Tuning a nanobody against the chaperone modulatory protein CbpM

The target is CbpM from Rhodospirillales: MDRNDMDQHGARWRTEEVLATCRRVSSAQLTVWVERHWLRPRHEGTGFVFSAADMARLELICDLREDLALDDEAMPVVLSLLDTVYGLRRRLRVLAEAIGDLPPEARYLLQDELRKREEKEE

The starting nanobody, numbered sequentially along its chain: QVQLVESGGGLVQPGGSLRLSCAASGFALGYYATTWVRQAPGKGPEWIAVIDPDGYIYRTDSTKGRFTISRDNAKNTLYLQMTSLKPEDTALYYCAKLRPVNPGRYYRGPGTQVTVSS

Backbone model:
Amino acid sequence: MDRNDMDQHGARWRTEEVLATCRRVSSAQLTVWVERHWLRPRHEGTGFVFSAADMARLELICDLREDLALDDEAMPVVLSLLDTVYGLRRRLRVLAEAIGDLPPEARYLLQDELRKREEKEE
Amino acid sequence: QVQLVESGGGLVQPGGSLRLSCAASGFALGYYATTWVRQAPGKGPEWIAVIDPDGYIYRTDSTKGRFTISRDNAKNTLYLQMTSLKPEDTALYYCAKLRPVNPGRYYRGPGTQVTVSS
Repeated sequence: MDRNDMDQHGARWRTEEVLATCRRVSSAQLTVWVERHWLRPRHEGTGFVFSAADMARLELICDLREDLALDDEAMPVVLSLLDTVYGLRRRLRVLAEAIGDLPPEARYLLQDELRKREEKEE
Repeated sequence: QVQLVESGGGLVQPGGSLRLSCAASGFALGYYATTWVRQAPGKGPEWIAVIDPDGYIYRTDSTKGRFTISRDNAKNTLYLQMTSLKPEDTALYYCAKLRPVNPGRYYRGPGTQVTVSS
């Protein structure tokens, strides 16, 4: 449940704390990645505040650069595709939970209809 | 500091159940792909299940659905529910934080021993 994860703990990192925590990024790189919108920390006062979600995205960018040697043109494409995949999976999870909350008779009818449609396609 | 600490292992009889816990600190567990891995004496590591940040789950065939990975993001804890345990399940079980491309590159905990014996 990614939305609840973003709100958990209320953890916040200032830029200097980010750099101390993640030693795979320089101050210059972090500035560029924020300017390119690869990271979107909240702007508060004169600086940026990074959430737990922002820290995880920072680590993701670092991992992708190390493991796939992605260049600056490829990185935003990969990040966009990952965001799309996670968005689609989140929507599917929400639908599955809603179906699971249905009364048994309604759930049976829905599941039966879904089975028919899947057989028709594949 | 980034830490993973497993618990819940022990001695159990064949056919029994155990629930392993992995408490994470220093990072928000639910934003990363995480896994349970086991290693029996004299064997290489064997992954069991992975849960992605969005909650999608991958499972190995070797446990044949007897083991279920889950997590509680509010408690920052990963779980492995184990049922119908067999002597071959005897191993050190540990959790790990995975990298997206190379799941063999991971940060792991020290593990918790599970021994299935009469």

All structures and binding effects here are predicted from computed models of the interface, not measured.

The first variant carries Pro100Tyr in CDR3, where the proline rests against target Leu60 and Asp63. Computationally, it binds better than the starting design and becomes the current lead. The tyrosine keeps both contacts, reaches target Glu59 and hydrogen-bonds through its backbone to Asp63, while a shifted pose brings binder Val101 against target Asp63 and Leu64. Fuller coverage of this helix probably helps.

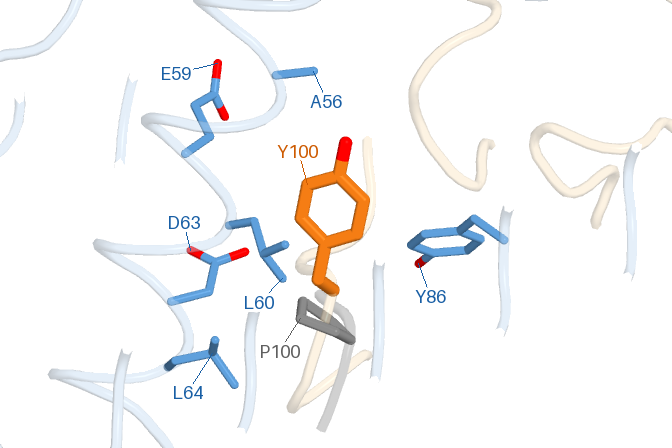
Pro100Tyr, with the old side chain gray, the new one orange and target residues, including Glu59, Leu60 and Asp63, blue. Dashes in these pictures mark polar contacts in a single prediction; the text counts only contacts that most of the models share.

Arg99Asn replaces a CDR3 arginine that forms salt bridges with target Asp63, Glu66 and Asp67, but also lies near the like-charged Arg24. Against the target, this variant is predicted to perform far worse than the current lead. No reliable pose emerges, suggesting that this version of the binder depends on those salt bridges.

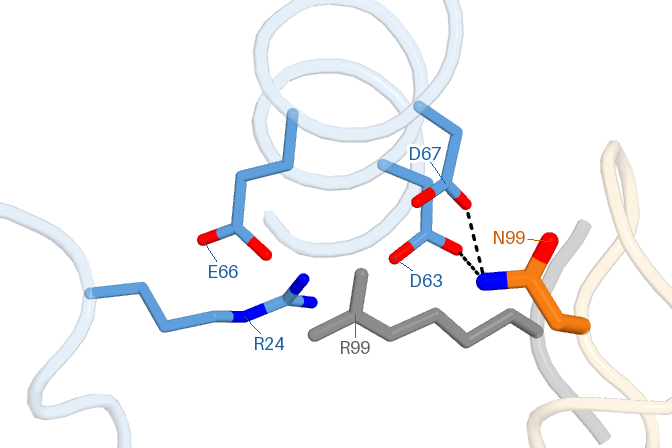
Arg99Asn beside target Arg24, Asp63, Glu66 and Asp67.

Tyr31Leu/Tyr32Ile alters CDR1. Tyr31 contacts target Arg3, Met6, Asp7, Ala52, Ala53 and Ala56, while Tyr32 touches Ala56 and hydrogen-bonds to Glu59. The model gives severely impaired binding, with no dependable placement. Aliphatic side chains probably cannot replace the broad rings and their hydroxyls, though either change could be responsible.

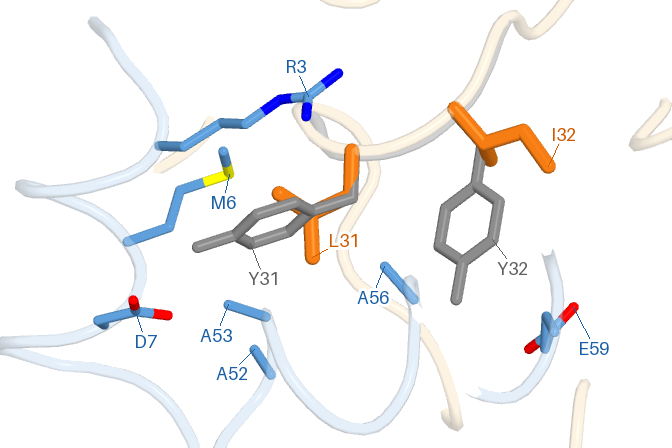
Tyr31Leu/Tyr32Ile laid onto the earlier pose, near target Met6, Ala56 and Glu59.

Pro53Met/Arg105Lys changes a CDR2 proline that now lacks a steady contact and a CDR3 arginine paired with target Asp67. Predicted binding increases, and both changes are carried forward. Lys105 preserves the salt bridge, Met53 reaches target Tyr86, and binder Asn73 gains a backbone hydrogen bond to target His9. A flexible, nonpolar methionine against an aromatic ring is a plausible contributor, but it is not tested alone.

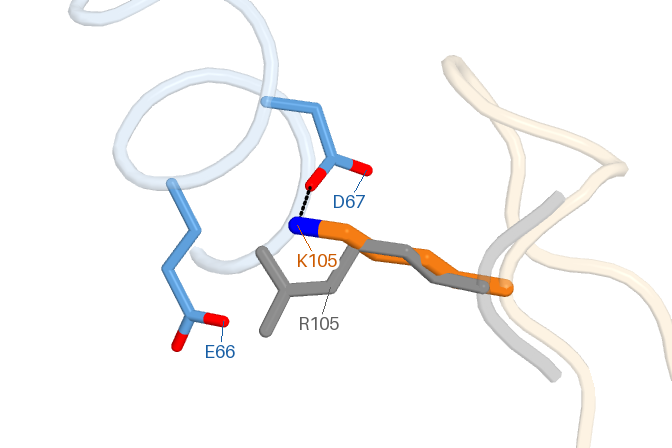
Arg105Lys with target Glu66 and Asp67.

In Ala28Gly/Tyr32Phe/Tyr100His, the outgoing alanine grazes target Ala52, Tyr32 hydrogen-bonds to Glu59, and Tyr100 lies across Glu59, Leu60 and Asp63. In the calculation, this binder compares very unfavorably with the current lead and finds no convincing pose. Losing the Tyr32 hydroxyl, shrinking the ring at 100 and loosening CDR1 with glycine could all contribute.

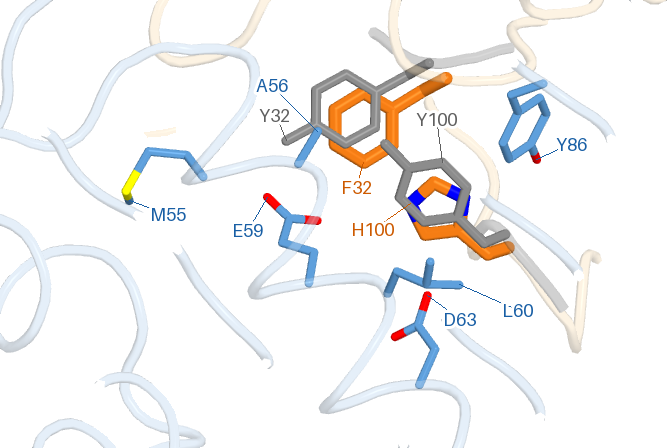
Tyr100His and Tyr32Phe near target Ala56, Glu59, Leu60 and Asp63.

Arg99Ser/Tyr100Pro exchanges the arginine facing the target's acidic patch and returns the tyrosine over Glu59, Leu60 and Asp63 to proline. The variant is expected to perform far worse than the current lead. The pose moves, leaving Ser99 only brushing target Asp63, and Pro100 only brushing Leu60 and Asp63. The loop appears to give up charge pairing and packing together.

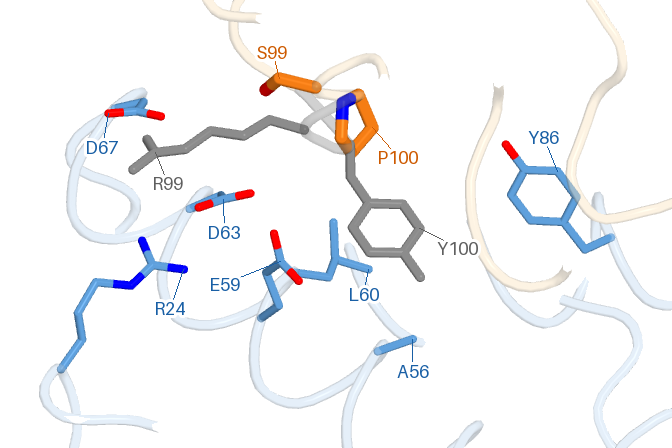
Arg99Ser/Tyr100Pro with target Glu59, Leu60, Asp63 and Asp67.

Gly26Trp/Tyr100His replaces that same tyrosine along with a CDR1 glycine in glancing contact with target Trp13 and Thr21. Modelled binding is impaired. Trp26 remains peripheral, whereas His100 keeps the tyrosine's contacts and adds a hydrogen bond to the backbone of target Ala56. CDR2 also gains contacts with target Arg89, although binder Asn73 loses its hydrogen bond. These contacts do not readily explain the decline.

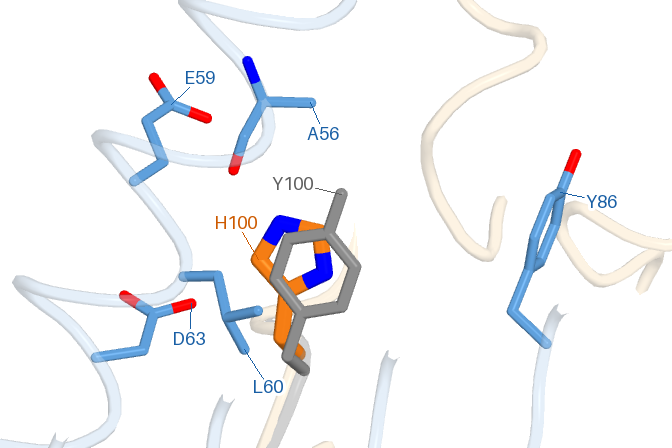
Tyr100His among target Ala56, Glu59, Leu60, Asp63 and Tyr86.

Asp54Gln/Tyr56Phe alters CDR2, where Asp54 only skims target Arg89 and Arg93 and Tyr56 has no consistent partner. The predicted effect is an increase in binding, making this the current lead. Gln54 hydrogen-bonds to target Arg89 and leans on Arg90, while Phe56 lies against Arg89, Leu92 and Arg93. Binder Asp52 and Tyr58 also engage Arg89, and Tyr31 hydrogen-bonds to target Asp7. Arginines offer long aliphatic stems as well as charge, which may be why this neutral pair suits them.

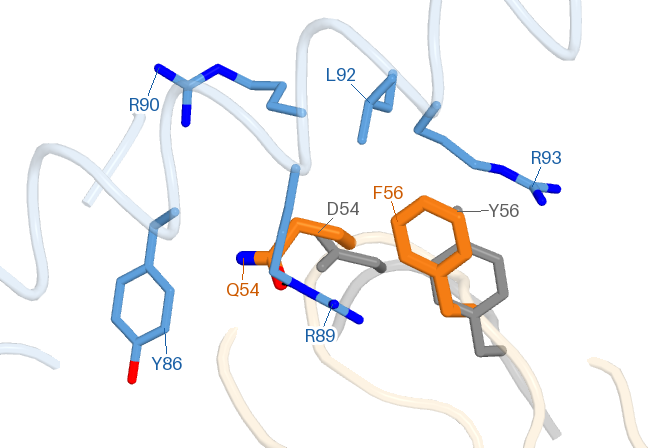
Asp54Gln/Tyr56Phe with target Arg89, Arg90, Leu92 and Arg93.

Arg99Asn/Val101Ile changes the salt-bridging arginine and a valine seated against target Asp63, Leu64, Asp67 and Leu68. Computationally, this binder compares unfavorably with the current lead. In a shifted pose, Asn99 hydrogen-bonds to target Asp63 and Ile101 reaches Leu60, but binder Tyr100 leaves Glu59 and Leu60. Binder Lys105 pairs with target Asp63 while approaching Arg24. The new contacts apparently do not repay the lost ones.

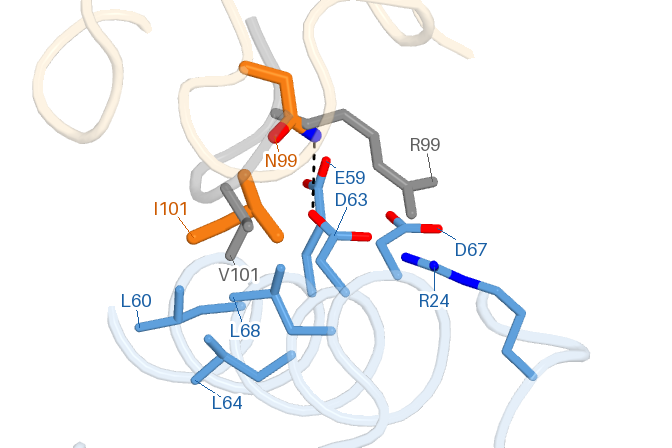
Arg99Asn/Val101Ile near target Leu60, Asp63, Leu64 and Leu68.

Arg99Asn/Val101Ile/Gly104Ser repeats those changes and adds one at a CDR3 glycine with no lasting target contact. The variant is predicted to perform worse than the current lead. Ser104 finds no steady partner, Asn99 and Ile101 behave as before, and Tyr100 additionally loses its backbone hydrogen bond to target Asp63. Disturbance of Tyr100 again looks like part of the cost.

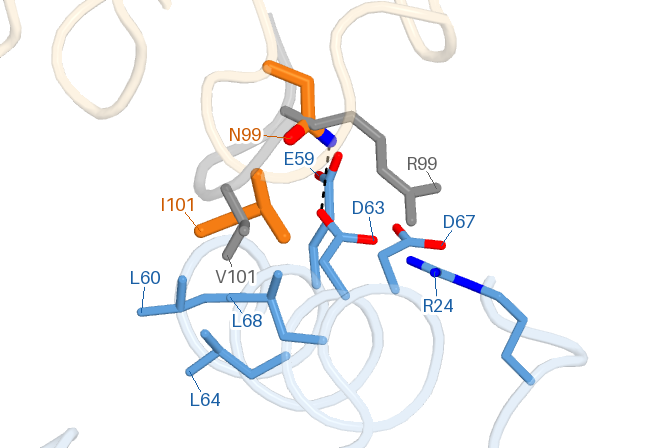
Arg99Asn and Val101Ile with target Arg24, Leu60, Asp63 and Asp67.

Gly30Ile/Gln54Glu replaces a CDR1 glycine grazing target Met6 and the glutamine touching Arg89 and Arg90. The model indicates impaired binding. Ile30 still only grazes Met6. Glu54 forms a salt bridge with Arg89 but loses Arg90, and binder Tyr31 loses its bond to target Asp7. Complementary charge seems insufficient here, although the two effects cannot be separated.

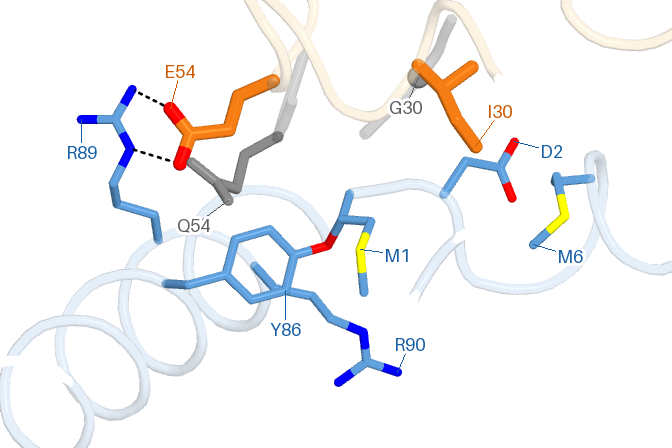
Gly30Ile/Gln54Glu with target Met6, Arg89 and Arg90.

Tyr31Pro/Asp52Glu/Val101Tyr touches every CDR: Tyr31 covers target Met6 and the nearby alanines, Asp52 pairs with target Arg89, and Val101 meets target Leu64 and Leu68. Predicted binding falls sharply. With no trustworthy pose, the cause is uncertain, but proline removes a ring and constrains the backbone, while the other changes add length or bulk at existing contacts.

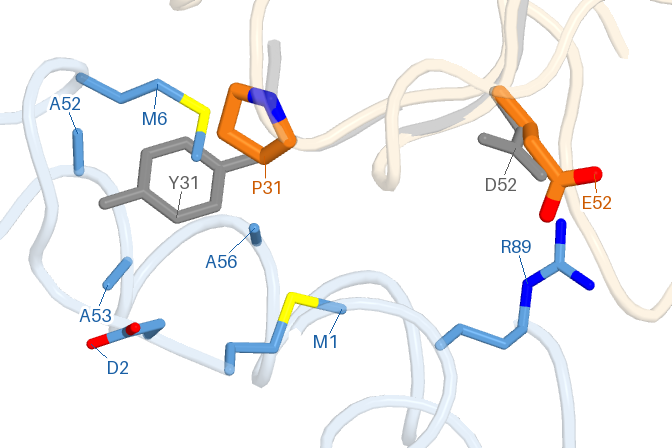
Tyr31Pro and Asp52Glu laid onto the earlier pose, near target Met6, Ala53 and Arg89.

Tyr58Val/Tyr100Phe changes the CDR2 tyrosine that hydrogen-bonds to target Arg89 and the CDR3 tyrosine over Glu59, Leu60 and Asp63. This binder is computed to bind less well than the current lead. Val58 makes no steady contact, and binder Phe56 loses target Arg93. Phe100 keeps its backbone hydrogen bond but trades packing against Asp63 for target Met1 and Ala56. A thinner CDR2 network may matter as much as the missing hydroxyl at 100.

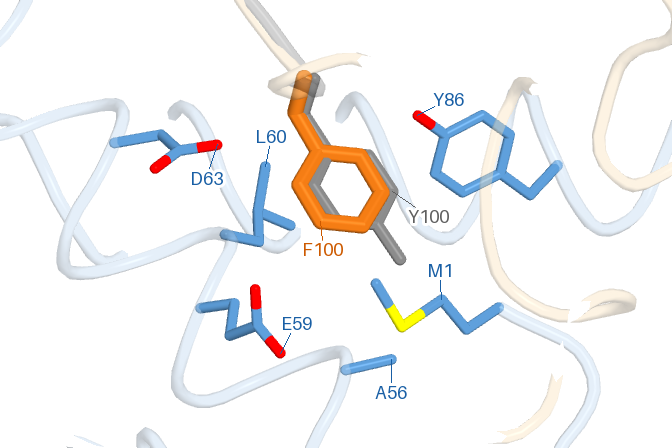
Tyr100Phe among target Met1, Ala56, Glu59, Leu60 and Asp63.

Tyr31Trp/Tyr32Ile/Val101Ile replaces the CDR1 tyrosines covering the target's alanine patch and Glu59, plus the valine beside Leu64. Its predicted performance is far below the current lead's, and it cannot be placed with confidence. Every variant lacking Tyr32 has fared this way, which hints at that residue's importance without isolating it.

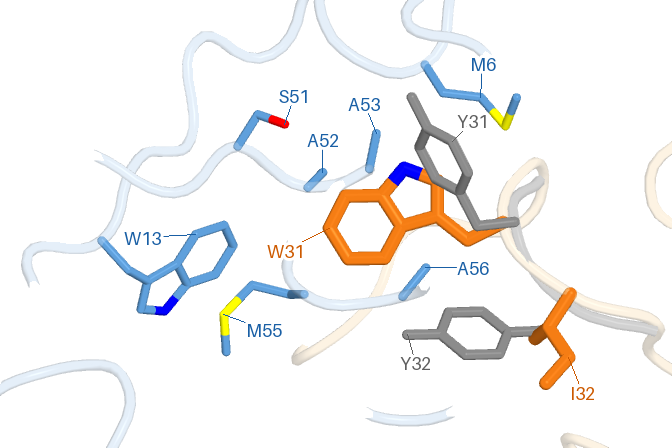
Tyr31Trp and Tyr32Ile laid onto the earlier pose, near target Met6, Trp13 and Ala56.

Val101Tyr alone changes the residue against target Asp63, Leu64, Asp67 and Leu68. The model returns greatly impaired binding. Tyr101 retains only Leu64 and Asp67, and neighboring Tyr100 loses its Glu59 contact and its backbone hydrogen bond to Asp63. The ring is probably too bulky to let the loop sit closely on the helix.

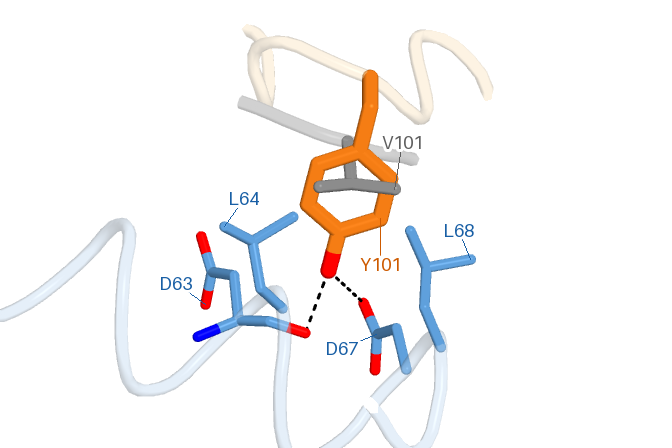
Val101Tyr with target Asp63, Leu64, Asp67 and Leu68.

Ala33Tyr/Arg99Asn/Gly104Ser replaces the arginine at the acidic patch, together with a CDR1 alanine and a CDR3 glycine that have no steady target contacts. Predicted binding increases, and this becomes the current lead. Asn99 hydrogen-bonds to both target Asp63 and Asp67 without putting a positive charge near Arg24. Binder Lys105 settles against Asp67 and Tyr100 keeps its contacts, although Tyr31 loses target Asp7 and Val101 loses Leu68. Neither Tyr33 nor Ser104 steadily touches the target. Compared with Arg99Asn/Val101Ile/Gly104Ser, this variant has Tyr33 and retains Val101, so either or both may position the loop to suit asparagine.

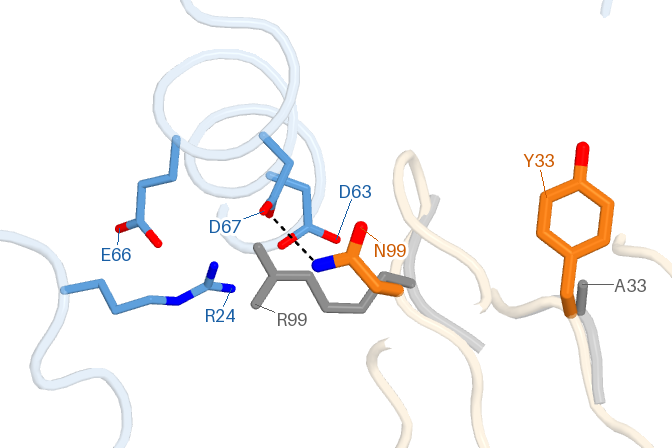
Arg99Asn and Ala33Tyr, with target Arg24, Asp63, Glu66 and Asp67.

That variant is the best overall, with a confidently modelled interface and far better predicted binding than the start. It carries Ala33Tyr/Pro53Met/Asp54Gln/Tyr56Phe/Arg99Asn/Pro100Tyr/Gly104Ser/Arg105Lys.

Its sequence is: QVQLVESGGGLVQPGGSLRLSCAASGFALGYYYTTWVRQAPGKGPEWIAVIDMQGFIYRTDSTKGRFTISRDNAKNTLYLQMTSLKPEDTALYYCAKLNYVNPSKYYRGPGTQVTVSS

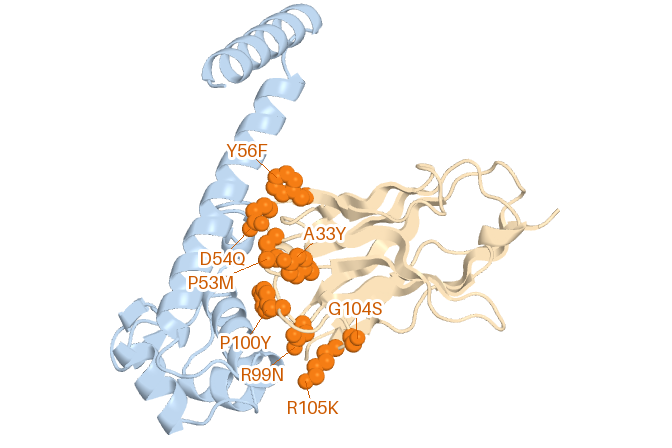
The final complex, with the target pale blue, the binder pale orange and side chains that differ from the start as orange spheres.

Along the target helix from Glu59 to Asp67, the predictions favor a binder with tyrosine at 100 and a compact valine at 101, flanked by positive charges at 97 and 105 that pair with Glu59 and Asp67. Position 99 needs to engage the acidic patch, through arginine or, in a suitable background, asparagine. Around target Tyr86 to Arg93, they favor nonpolar packing from binder Met53 and Phe56, with Asp52, Gln54 and Tyr58 as polar partners for Arg89. They also favor keeping binder Tyr31 and Tyr32 over the target's alanines and Glu59. The clearest thing to avoid is a bulky ring at 101. Replacing the tyrosines at 31, 32, 58 or 100 also looks unfavorable, though that evidence comes mostly from combined changes.